A binder for this site has to solve two chemical problems at once: it must cover the aliphatic and aromatic side chains of a helix and its neighbouring strands, and it must give the polar groups among them partners to replace the water they lose. The target is a putative Se/S carrier protein-like domain-containing protein from Oscillospiraceae, possibly just one domain of it, and the binder is a nanobody.

Target sequence: MKKTYIAMTSITYAYKAKTLFERNGIHCDVIRTPKNLGSGCGYSVAVRASSEQALALLDKHNIPHKSSYEI

Starting nanobody: QVQLVETGGGLVQAGGSLRLSCAASGNIFSIEAMGWFRQAPGKQRELVAAITSGGRTDYADSVKGRFTISRDNTKGSVYLQMNSLKPEDTAVYYCAAMKALYNNILRFYWGRGTQVTVSS

The predicted pose of the binder on its target:
Amino acid sequence: MKKTYIAMTSITYAYKAKTLFERNGIHCDVIRTPKNLGSGCGYSVAVRASSEQALALLDKHNIPHKSSYEI
Amino acid sequence: QVQLVETGGGLVQAGGSLRLSCAASGNIFSIEAMGWFRQAPGKQRELVAAITSGGRTDYADSVKGRFTISRDNTKGSVYLQMNSLKPEDTAVYYCAAMKALYNNILRFYWGRGTQVTVSS
Repeated sequence: MKKTYIAMTSITYAYKAKTLFERNGIHCDVIRTPKNLGSGCGYSVAVRASSEQALALLDKHNIPHKSSYEI
Repeated sequence: QVQLVETGGGLVQAGGSLRLSCAASGNIFSIEAMGWFRQAPGKQRELVAAITSGGRTDYADSVKGRFTISRDNTKGSVYLQMNSLKPEDTAVYYCAAMKALYNNILRFYWGRGTQVTVSS
């Protein structure tokens, strides 16, 4: 199963993203973005889906986000 | 374990104000953020306001300008000042605390909730 990390603009949007993914049957955790990756106080979501699927859902529902990468 | 207890809910007329308080106890070290969520009957729980340990705040669009979150880091307490209340604000309000676990996953701890009812 592919896994995608998506940096979020706020904790509010991270929680909204988690709710959206889980409503669509996609597992999602809110995580603290590691401090060595930049801003130090950011939040991300870890999503069990491809980046294409995850970003498409966020964009469809107008949830702003930052960078992502797929594992 | 973190225990959260909300107080300050009640019945108020539209246009009125309430102040919610939340006390955290137990293992409160390293709480990253605290906040308020609400849930009306038949609806999903939604974020109302959050405040990080560094003081950054975030609000749902529907409450911006009317609600103010504040935090006392020394007491592990969070407060929600709710002004200009509307019937649409009627819900159970839950205090939440967010702690980072050893794998950076945020674990959410929830209070039992306090009812806020706004009559027209």

Every structure and every change in binding described here comes from computational prediction, with nothing measured at the bench. Residues are numbered sequentially along each chain, not by an antibody scheme. Mutations always belong to the binder, and target residues are marked as such. Each variant is built on the running best and compared with it. At first that is the starting nanobody, which has no reliable placement on the target.

## Variant 1: A100R/L106R

Two nonpolar CDR3 residues, neither with an assignable contact, become arginine. Predicted affinity is lower. The variant also lacks a dependable pose, so no contact explains the result.

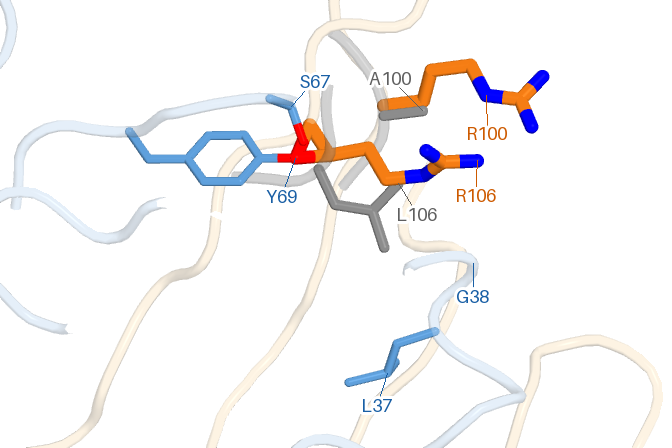
A100R/L106R is shown near target L37, G38, S67 and Y69, with the old binder laid onto the new pose, old side chains gray, new ones orange and target residues blue. Dashes in these pictures mark polar contacts in a single prediction; the text counts only contacts that most of the models share.

## Variant 2: I105L/L106V

These CDR3 neighbours have no established partners, and both stay aliphatic while their branching changes. The pair is predicted to weaken binding. Placement remains uncertain, leaving the cause open.

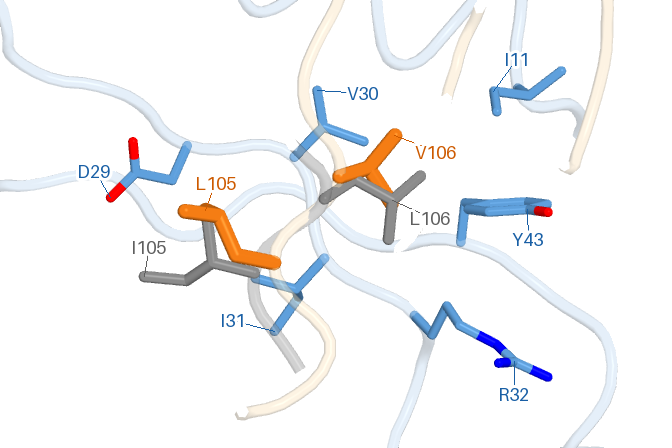
I105L/L106V appears beside target I11, D29 to R32 and Y43.

## Variant 3: E32R/A50V

One mutation reverses a charge in CDR1 and the other enlarges an alanine in CDR2, again with no known contacts beforehand. Predicted affinity is lower, and the starting design stays the running best. There is still no trustworthy pose from which to argue why.

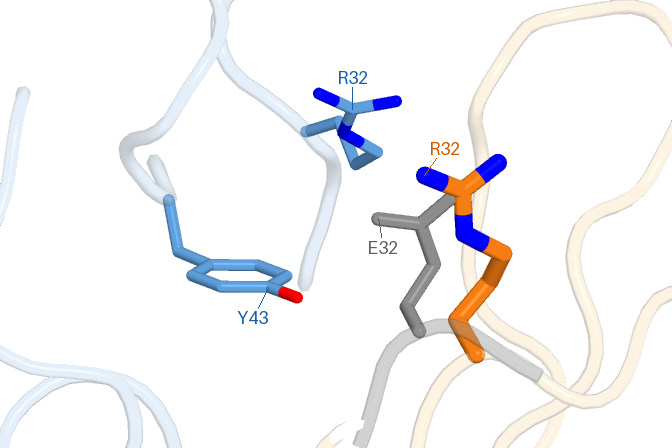
The binder's E32R is drawn with target R32 and Y43.

## Variant 4: T52S/L106I/F108L

Of three residues without defined partners, T52 in CDR2 loses a methyl group, while in CDR3 L106 shifts its branch and F108 gives up its ring. Predicted affinity is far higher, and this becomes the running best.

A clear pose now emerges. I106 makes a backbone-to-backbone hydrogen bond with target V30, in a strand, and rests against target V30, I31 and Y43. L108 lies against target Y15 on the helix, while S52 makes no lasting contact. Leucine may fit beside that tyrosine more easily than phenylalanine, but this variant cannot apportion the credit.

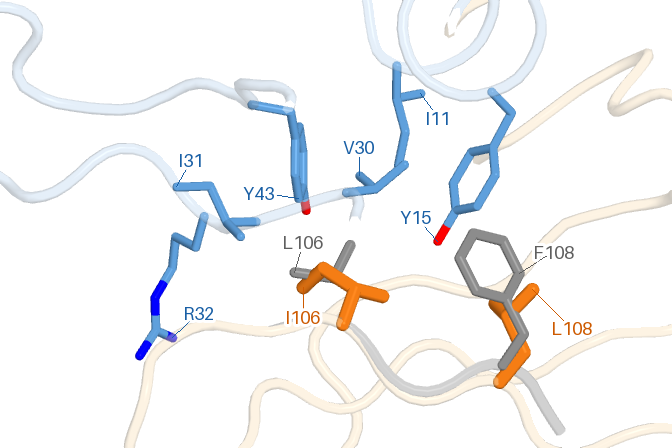
L106I/F108L is shown among target I11, Y15, V30 to R32 and Y43.

## Variant 5: I106L/L108F

Two starting residues return while S52 stays. They replace I106, against target V30, I31 and Y43, and L108, against target Y15. The reversal is predicted to weaken binding greatly.

L106 keeps the backbone bond but leaves target I31, and F108 touches target Y15 and V30. Elsewhere, binder E32 loses its hydrogen bond to target Y43, and framework Q44 and L47 part from target T19 and I11, respectively. Such scattered losses suggest that the whole binder shifts. T52S alone evidently does not deliver the earlier gain.

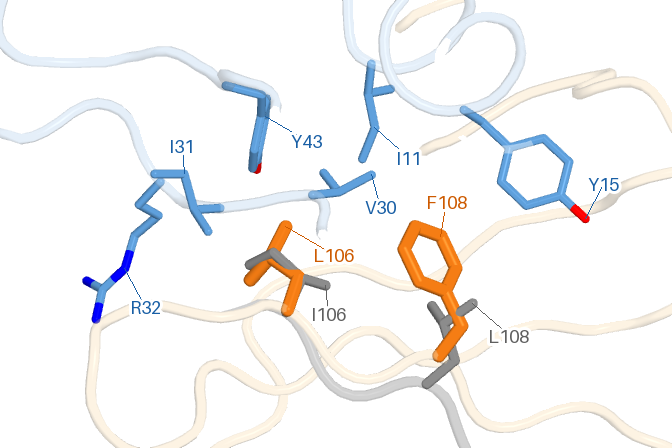
I106L/L108F is shown among target I11, Y15, V30 to R32 and Y43.

## Variant 6: A50K/Y59M/N104W

In CDR2, A50 and Y59 only graze target I11 and T12, respectively. In CDR3, N104 lies against target R32 and hydrogen-bonds to it, including backbone to backbone. With all three replaced, predicted affinity is much lower. No reliable pose remains. Tryptophan may crowd the strand, or lysine may bring a charge too near target I11.

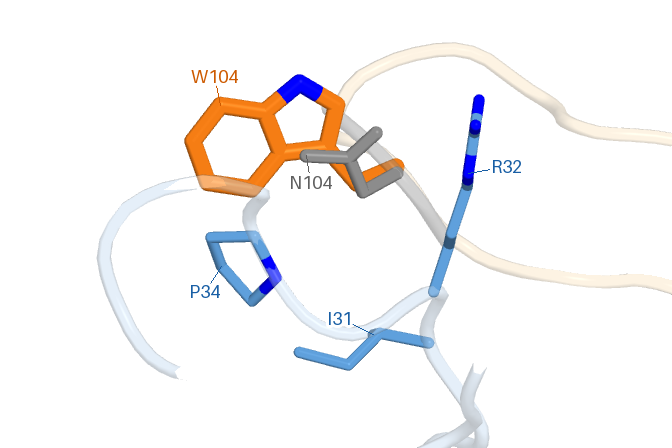
N104W appears beside target I31, R32 and P34.

## Variant 7: S30N/I106L/L108F

The mutations of variant 5, at residues facing the target's strands and Y15, are joined by one at S30, a CDR1 residue with no stable contact. Predicted affinity is far lower. L106 and F108 keep their predecessors' partners and I105 gains target I31, but framework L47 loses target I11 and Y15. Again, the phenylalanine may disturb how the framework sits on the helix.

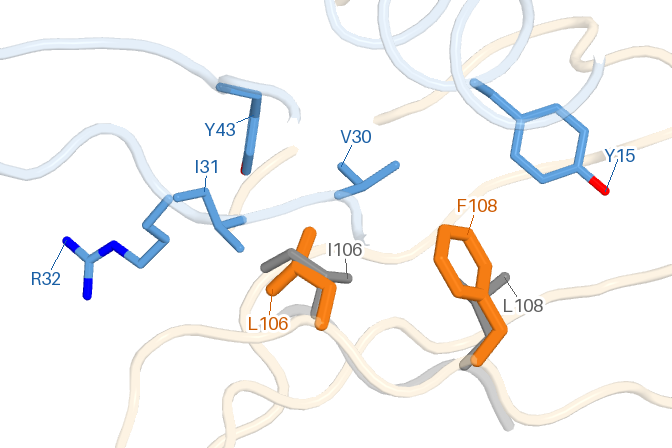
I106L/L108F is drawn with target Y15, V30 to R32 and Y43.

## Variant 8: N104L/I106F/L108F

Leucine replaces the asparagine bonded to target R32, and phenylalanines replace the aliphatic residues on target V30 and Y15. Together they are predicted to weaken binding sharply. The binder can no longer be placed with confidence, which suggests that extra hydrophobic bulk is no substitute for fit.

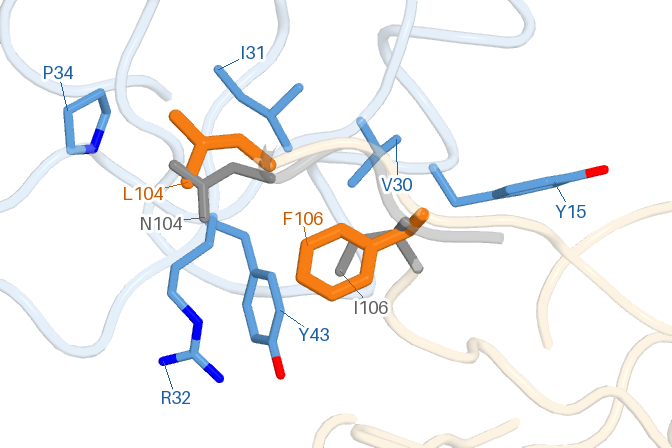
N104L/I106F is shown with target Y15, V30 to R32, P34 and Y43.

## Variant 9: D58N/I105T/I106L

D58 in CDR2 hydrogen-bonds to target S10 and T12, including the latter's backbone. I105 leans on target D29, and I106 pairs with target V30. Changing all three gives a much lower predicted affinity, and the pose becomes uncertain.

The first turn of a helix exposes backbone NH groups that suit a carboxylate, so neutral asparagine may serve less well there. Threonine also removes nonpolar surface at 105, and either effect could contribute.

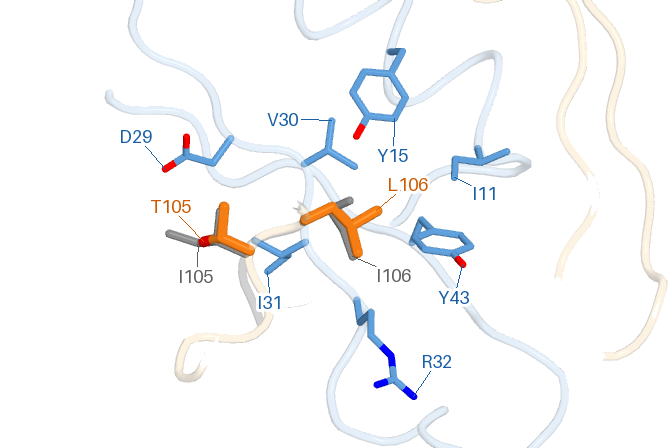
I105T/I106L appears with target I11, Y15, D29 to R32 and Y43.

## Variant 10: A100Y/I105V

A100, touching target R32, grows to tyrosine, while I105, on target D29, shrinks to valine. Predicted affinity is far lower. Y100 still meets target R32 but gains no partner, and V105 leaves D29 and merely brushes target V30 and I31. The loop appears to give up useful packing and get little for the added ring.

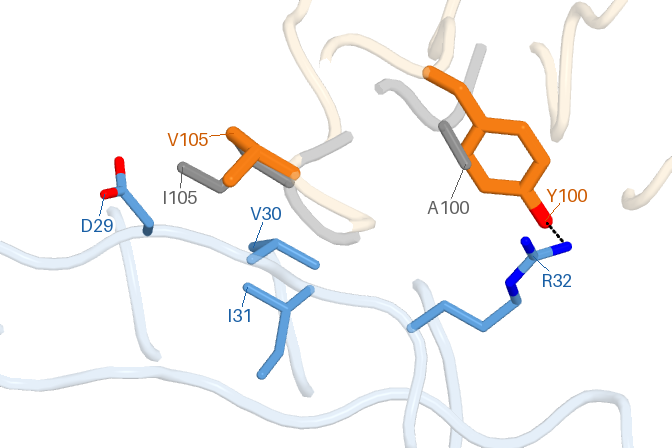
A100Y/I105V is drawn beside target D29 to R32.

## Variant 11: E32G/M98W/N104Q

Binder E32 forms a salt bridge with target R32 and a hydrogen bond with target Y43. In CDR3, M98 touches target I11 and N104 holds target R32. Replacing them is predicted to weaken binding severely, and no convincing pose survives. Glycine cannot make the salt bridge, and both other residues grow, so several causes are plausible.

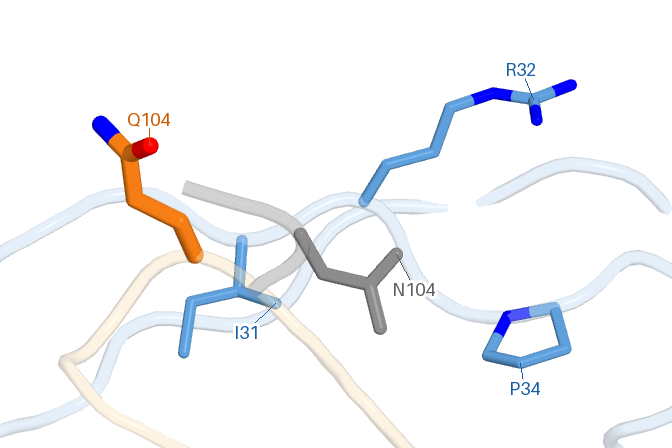
N104Q is shown near target I31, R32 and P34.

## Variant 12: E32Q/R56L/N104K

Binder E32 and N104, both partners of target R32, change along with R56, a CDR2 residue in glancing contact with target C41. Predicted affinity is much lower. The new contacts cannot be trusted, but removing an acid and adding a lysine beside an arginine probably trades attraction for repulsion.

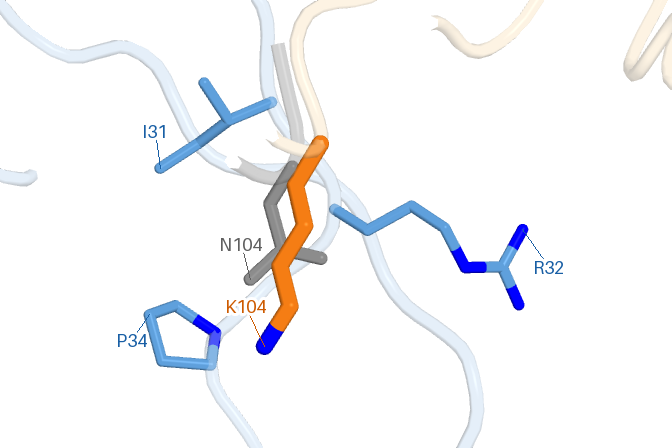
N104K is shown near target I31, R32 and P34.

## Variant 13: F29S/N104G/I106L

F29 in CDR1 has no persistent contact, whereas N104 and I106 bond to the backbone of target R32 and V30. Predicted affinity is about the same, so the running best stays.

G104 keeps only its backbone bond, and L106 keeps its own while losing target I31. The main chain may therefore be what matters most at 104. Leucine at 106 also seems tolerable, which points suspicion at F108 in variants 5 and 7.

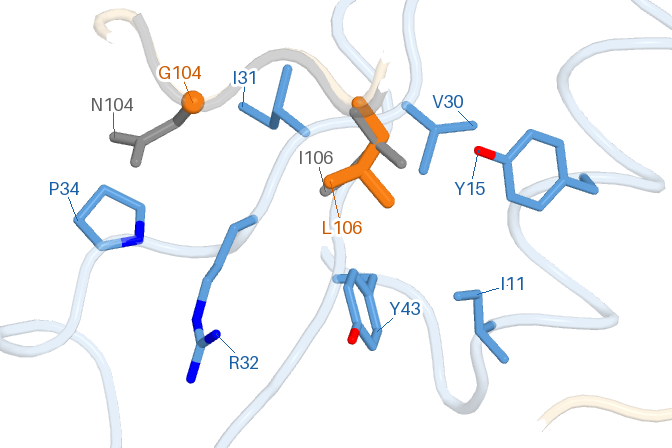
N104G/I106L appears with target I11, Y15, V30 to R32, P34 and Y43.

## Variant 14: E32W/N104L

Two polar partners of target R32 become hydrophobic. This is predicted to weaken binding greatly, and the variant finds no dependable placement. A likely reason is that the arginine is crowded and deprived of its countercharge.

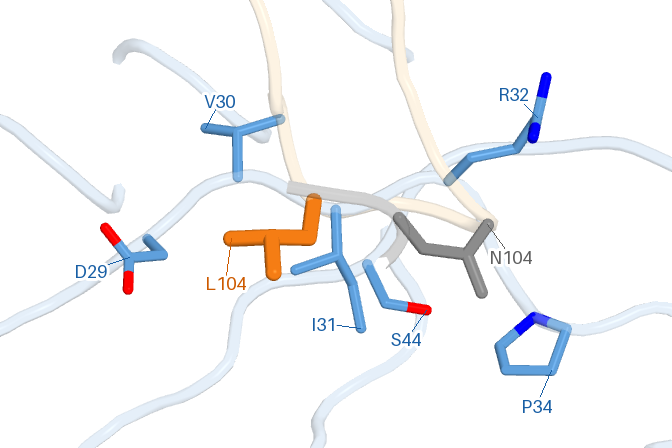
N104L is drawn near target D29 to R32, P34 and S44, with the variant laid onto the earlier design's pose.

## Variant 15: E32D/I106L

The acid contacting target R32 and Y43 shortens by one methylene, and the isoleucine on target V30, I31 and Y43 becomes leucine. Predicted affinity is higher, and both mutations enter the running best.

D32 keeps the salt bridge but releases target Y43. L106 retains its backbone bond and touches target Y15, V30 and Y43. The charge at binder position 32 thus seems more important than its hydrogen bond to the tyrosine, although either mutation could supply the gain.

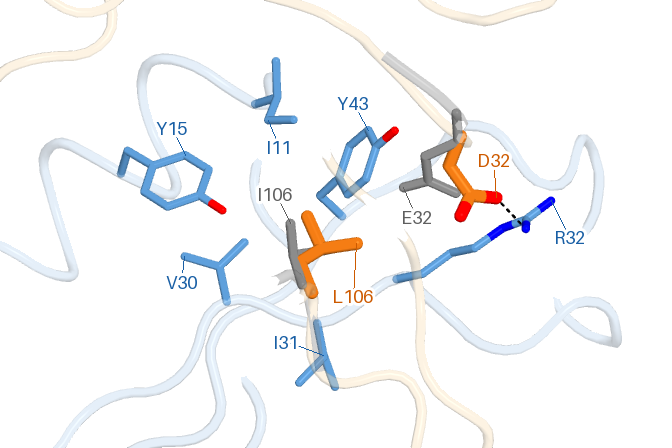
E32D/I106L is shown among target I11, Y15, V30 to R32 and Y43.

## Variant 16: A33L/M34I

In CDR1, A33 only just reaches target Y43, and M34 has no consistent target contact. Mutating both is predicted to strengthen binding, and the pair is carried forward.

L33 nestles against target I11 and Y43, while I34 still finds no partner. Binder M98 gains target Y15, and D58 loses its hydrogen bond to target S10. Leucine plausibly fills a hydrophobic gap between helix and strand, though an indirect contribution from I34 cannot be excluded.

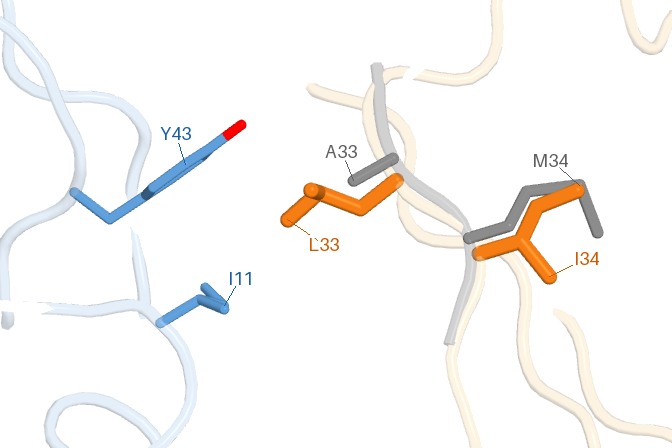
A33L/M34I appears beside target I11 and Y43.

## Variant 17: D58E/L108I

D58, which touches target I11 and hydrogen-bonds to target T12, lengthens, and L108, on target Y15, changes its branching. Predicted affinity is essentially unchanged, and neither mutation is kept. E58 lies against target S10 and I11 without the hydrogen bonds, and I108 stays on the tyrosine. Those particular bonds may be dispensable while the negative charge remains.

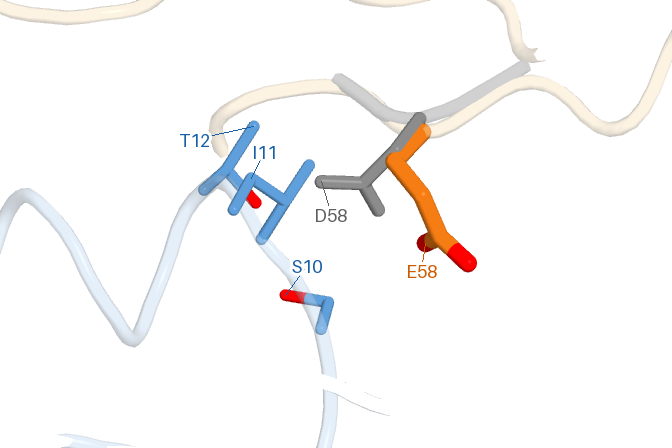
D58E is drawn with target S10, I11 and T12.

## Variant 18: L33M/A100W

Methionine replaces the leucine on target I11 and Y43, and tryptophan replaces the alanine on target R32. Predicted affinity is lower.

M33 keeps both partners, W100 spreads over target V30, I31, R32 and Y43, and framework Q44 gains target R23. However, D32 loses its salt bridge, M98 leaves target Y15 and L106 leaves target Y43. The large ring seems to win its contacts by displacing more useful ones.

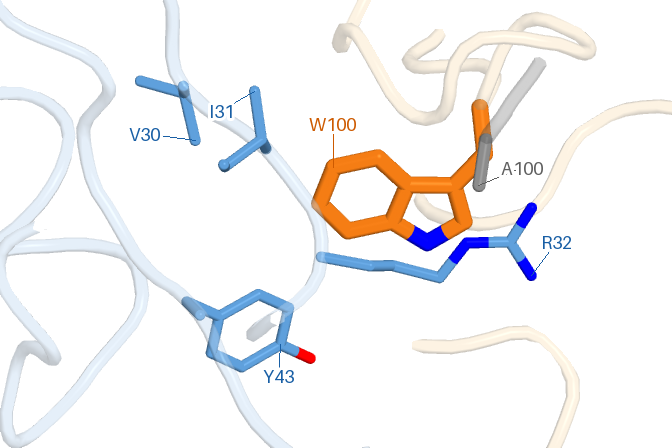
A100W is shown with target V30 to R32 and Y43.

## Variant 19: D58I/L108I

Isoleucine replaces both the aspartate bonded to target T12 and the leucine on target Y15. The combination is predicted to weaken binding greatly, and the pose is no longer reliable. Variant 17 also carries I108, so the difference between them lies at position 58. A branched hydrocarbon probably cannot satisfy the polar start of the helix as an acid can.

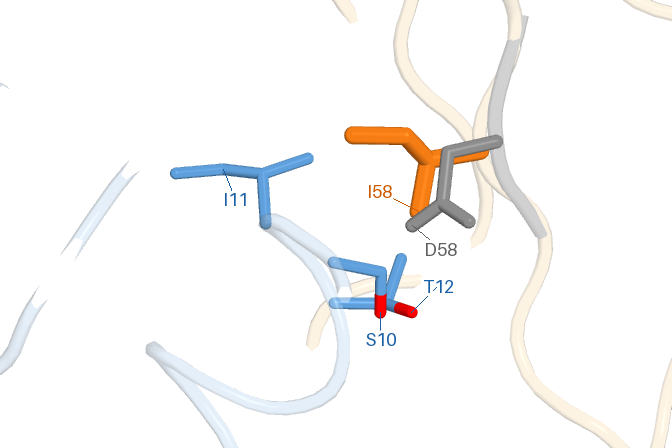
D58I appears near target S10, I11 and T12, with the variant laid onto the earlier design's pose.

## What the target asks of a binder

The overall best is variant 16, with a far higher predicted affinity than the start. It carries E32D/A33L/M34I/T52S/F108L, position 106 having returned to leucine.

Final sequence: QVQLVETGGGLVQAGGSLRLSCAASGNIFSIDLIGWFRQAPGKQRELVAAISSGGRTDYADSVKGRFTISRDNTKGSVYLQMNSLKPEDTAVYYCAAMKALYNNILRLYWGRGTQVTVSS

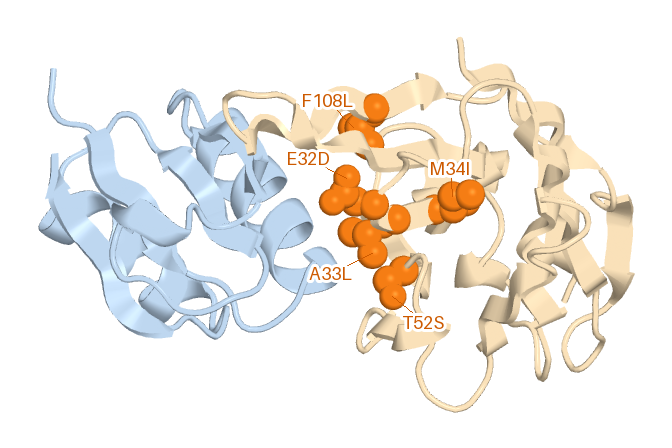
The whole final complex is shown with the target pale blue, the binder pale orange and side chains that differ from the start as orange spheres.

Along the target's strand, the predictions favor backbone pairing from binder positions 104 and 106 to target R32 and V30. Leucine or isoleucine suits 106, and I105 covers target D29. Position 104 accepts asparagine and apparently glycine, whereas every variant with a bulkier residue there fares far worse, though always alongside other mutations. Near target R32, the preference is for an acid at binder position 32 and a small residue at 100.

On the helix, the predictions favor aliphatic packing, with leucine at 33 spanning target I11 and Y43, and M98 and leucine or isoleucine at 108 against target Y15. Position 58 prefers an acid. The framework contributes too, with F37, Q44 and L47 lying along the helix and D61 hydrogen-bonding to target Y13. The predictions disfavor losing either acid at 32 or 58 and placing aromatic bulk at 100, 104 or 108, even where a ring would touch more of the target.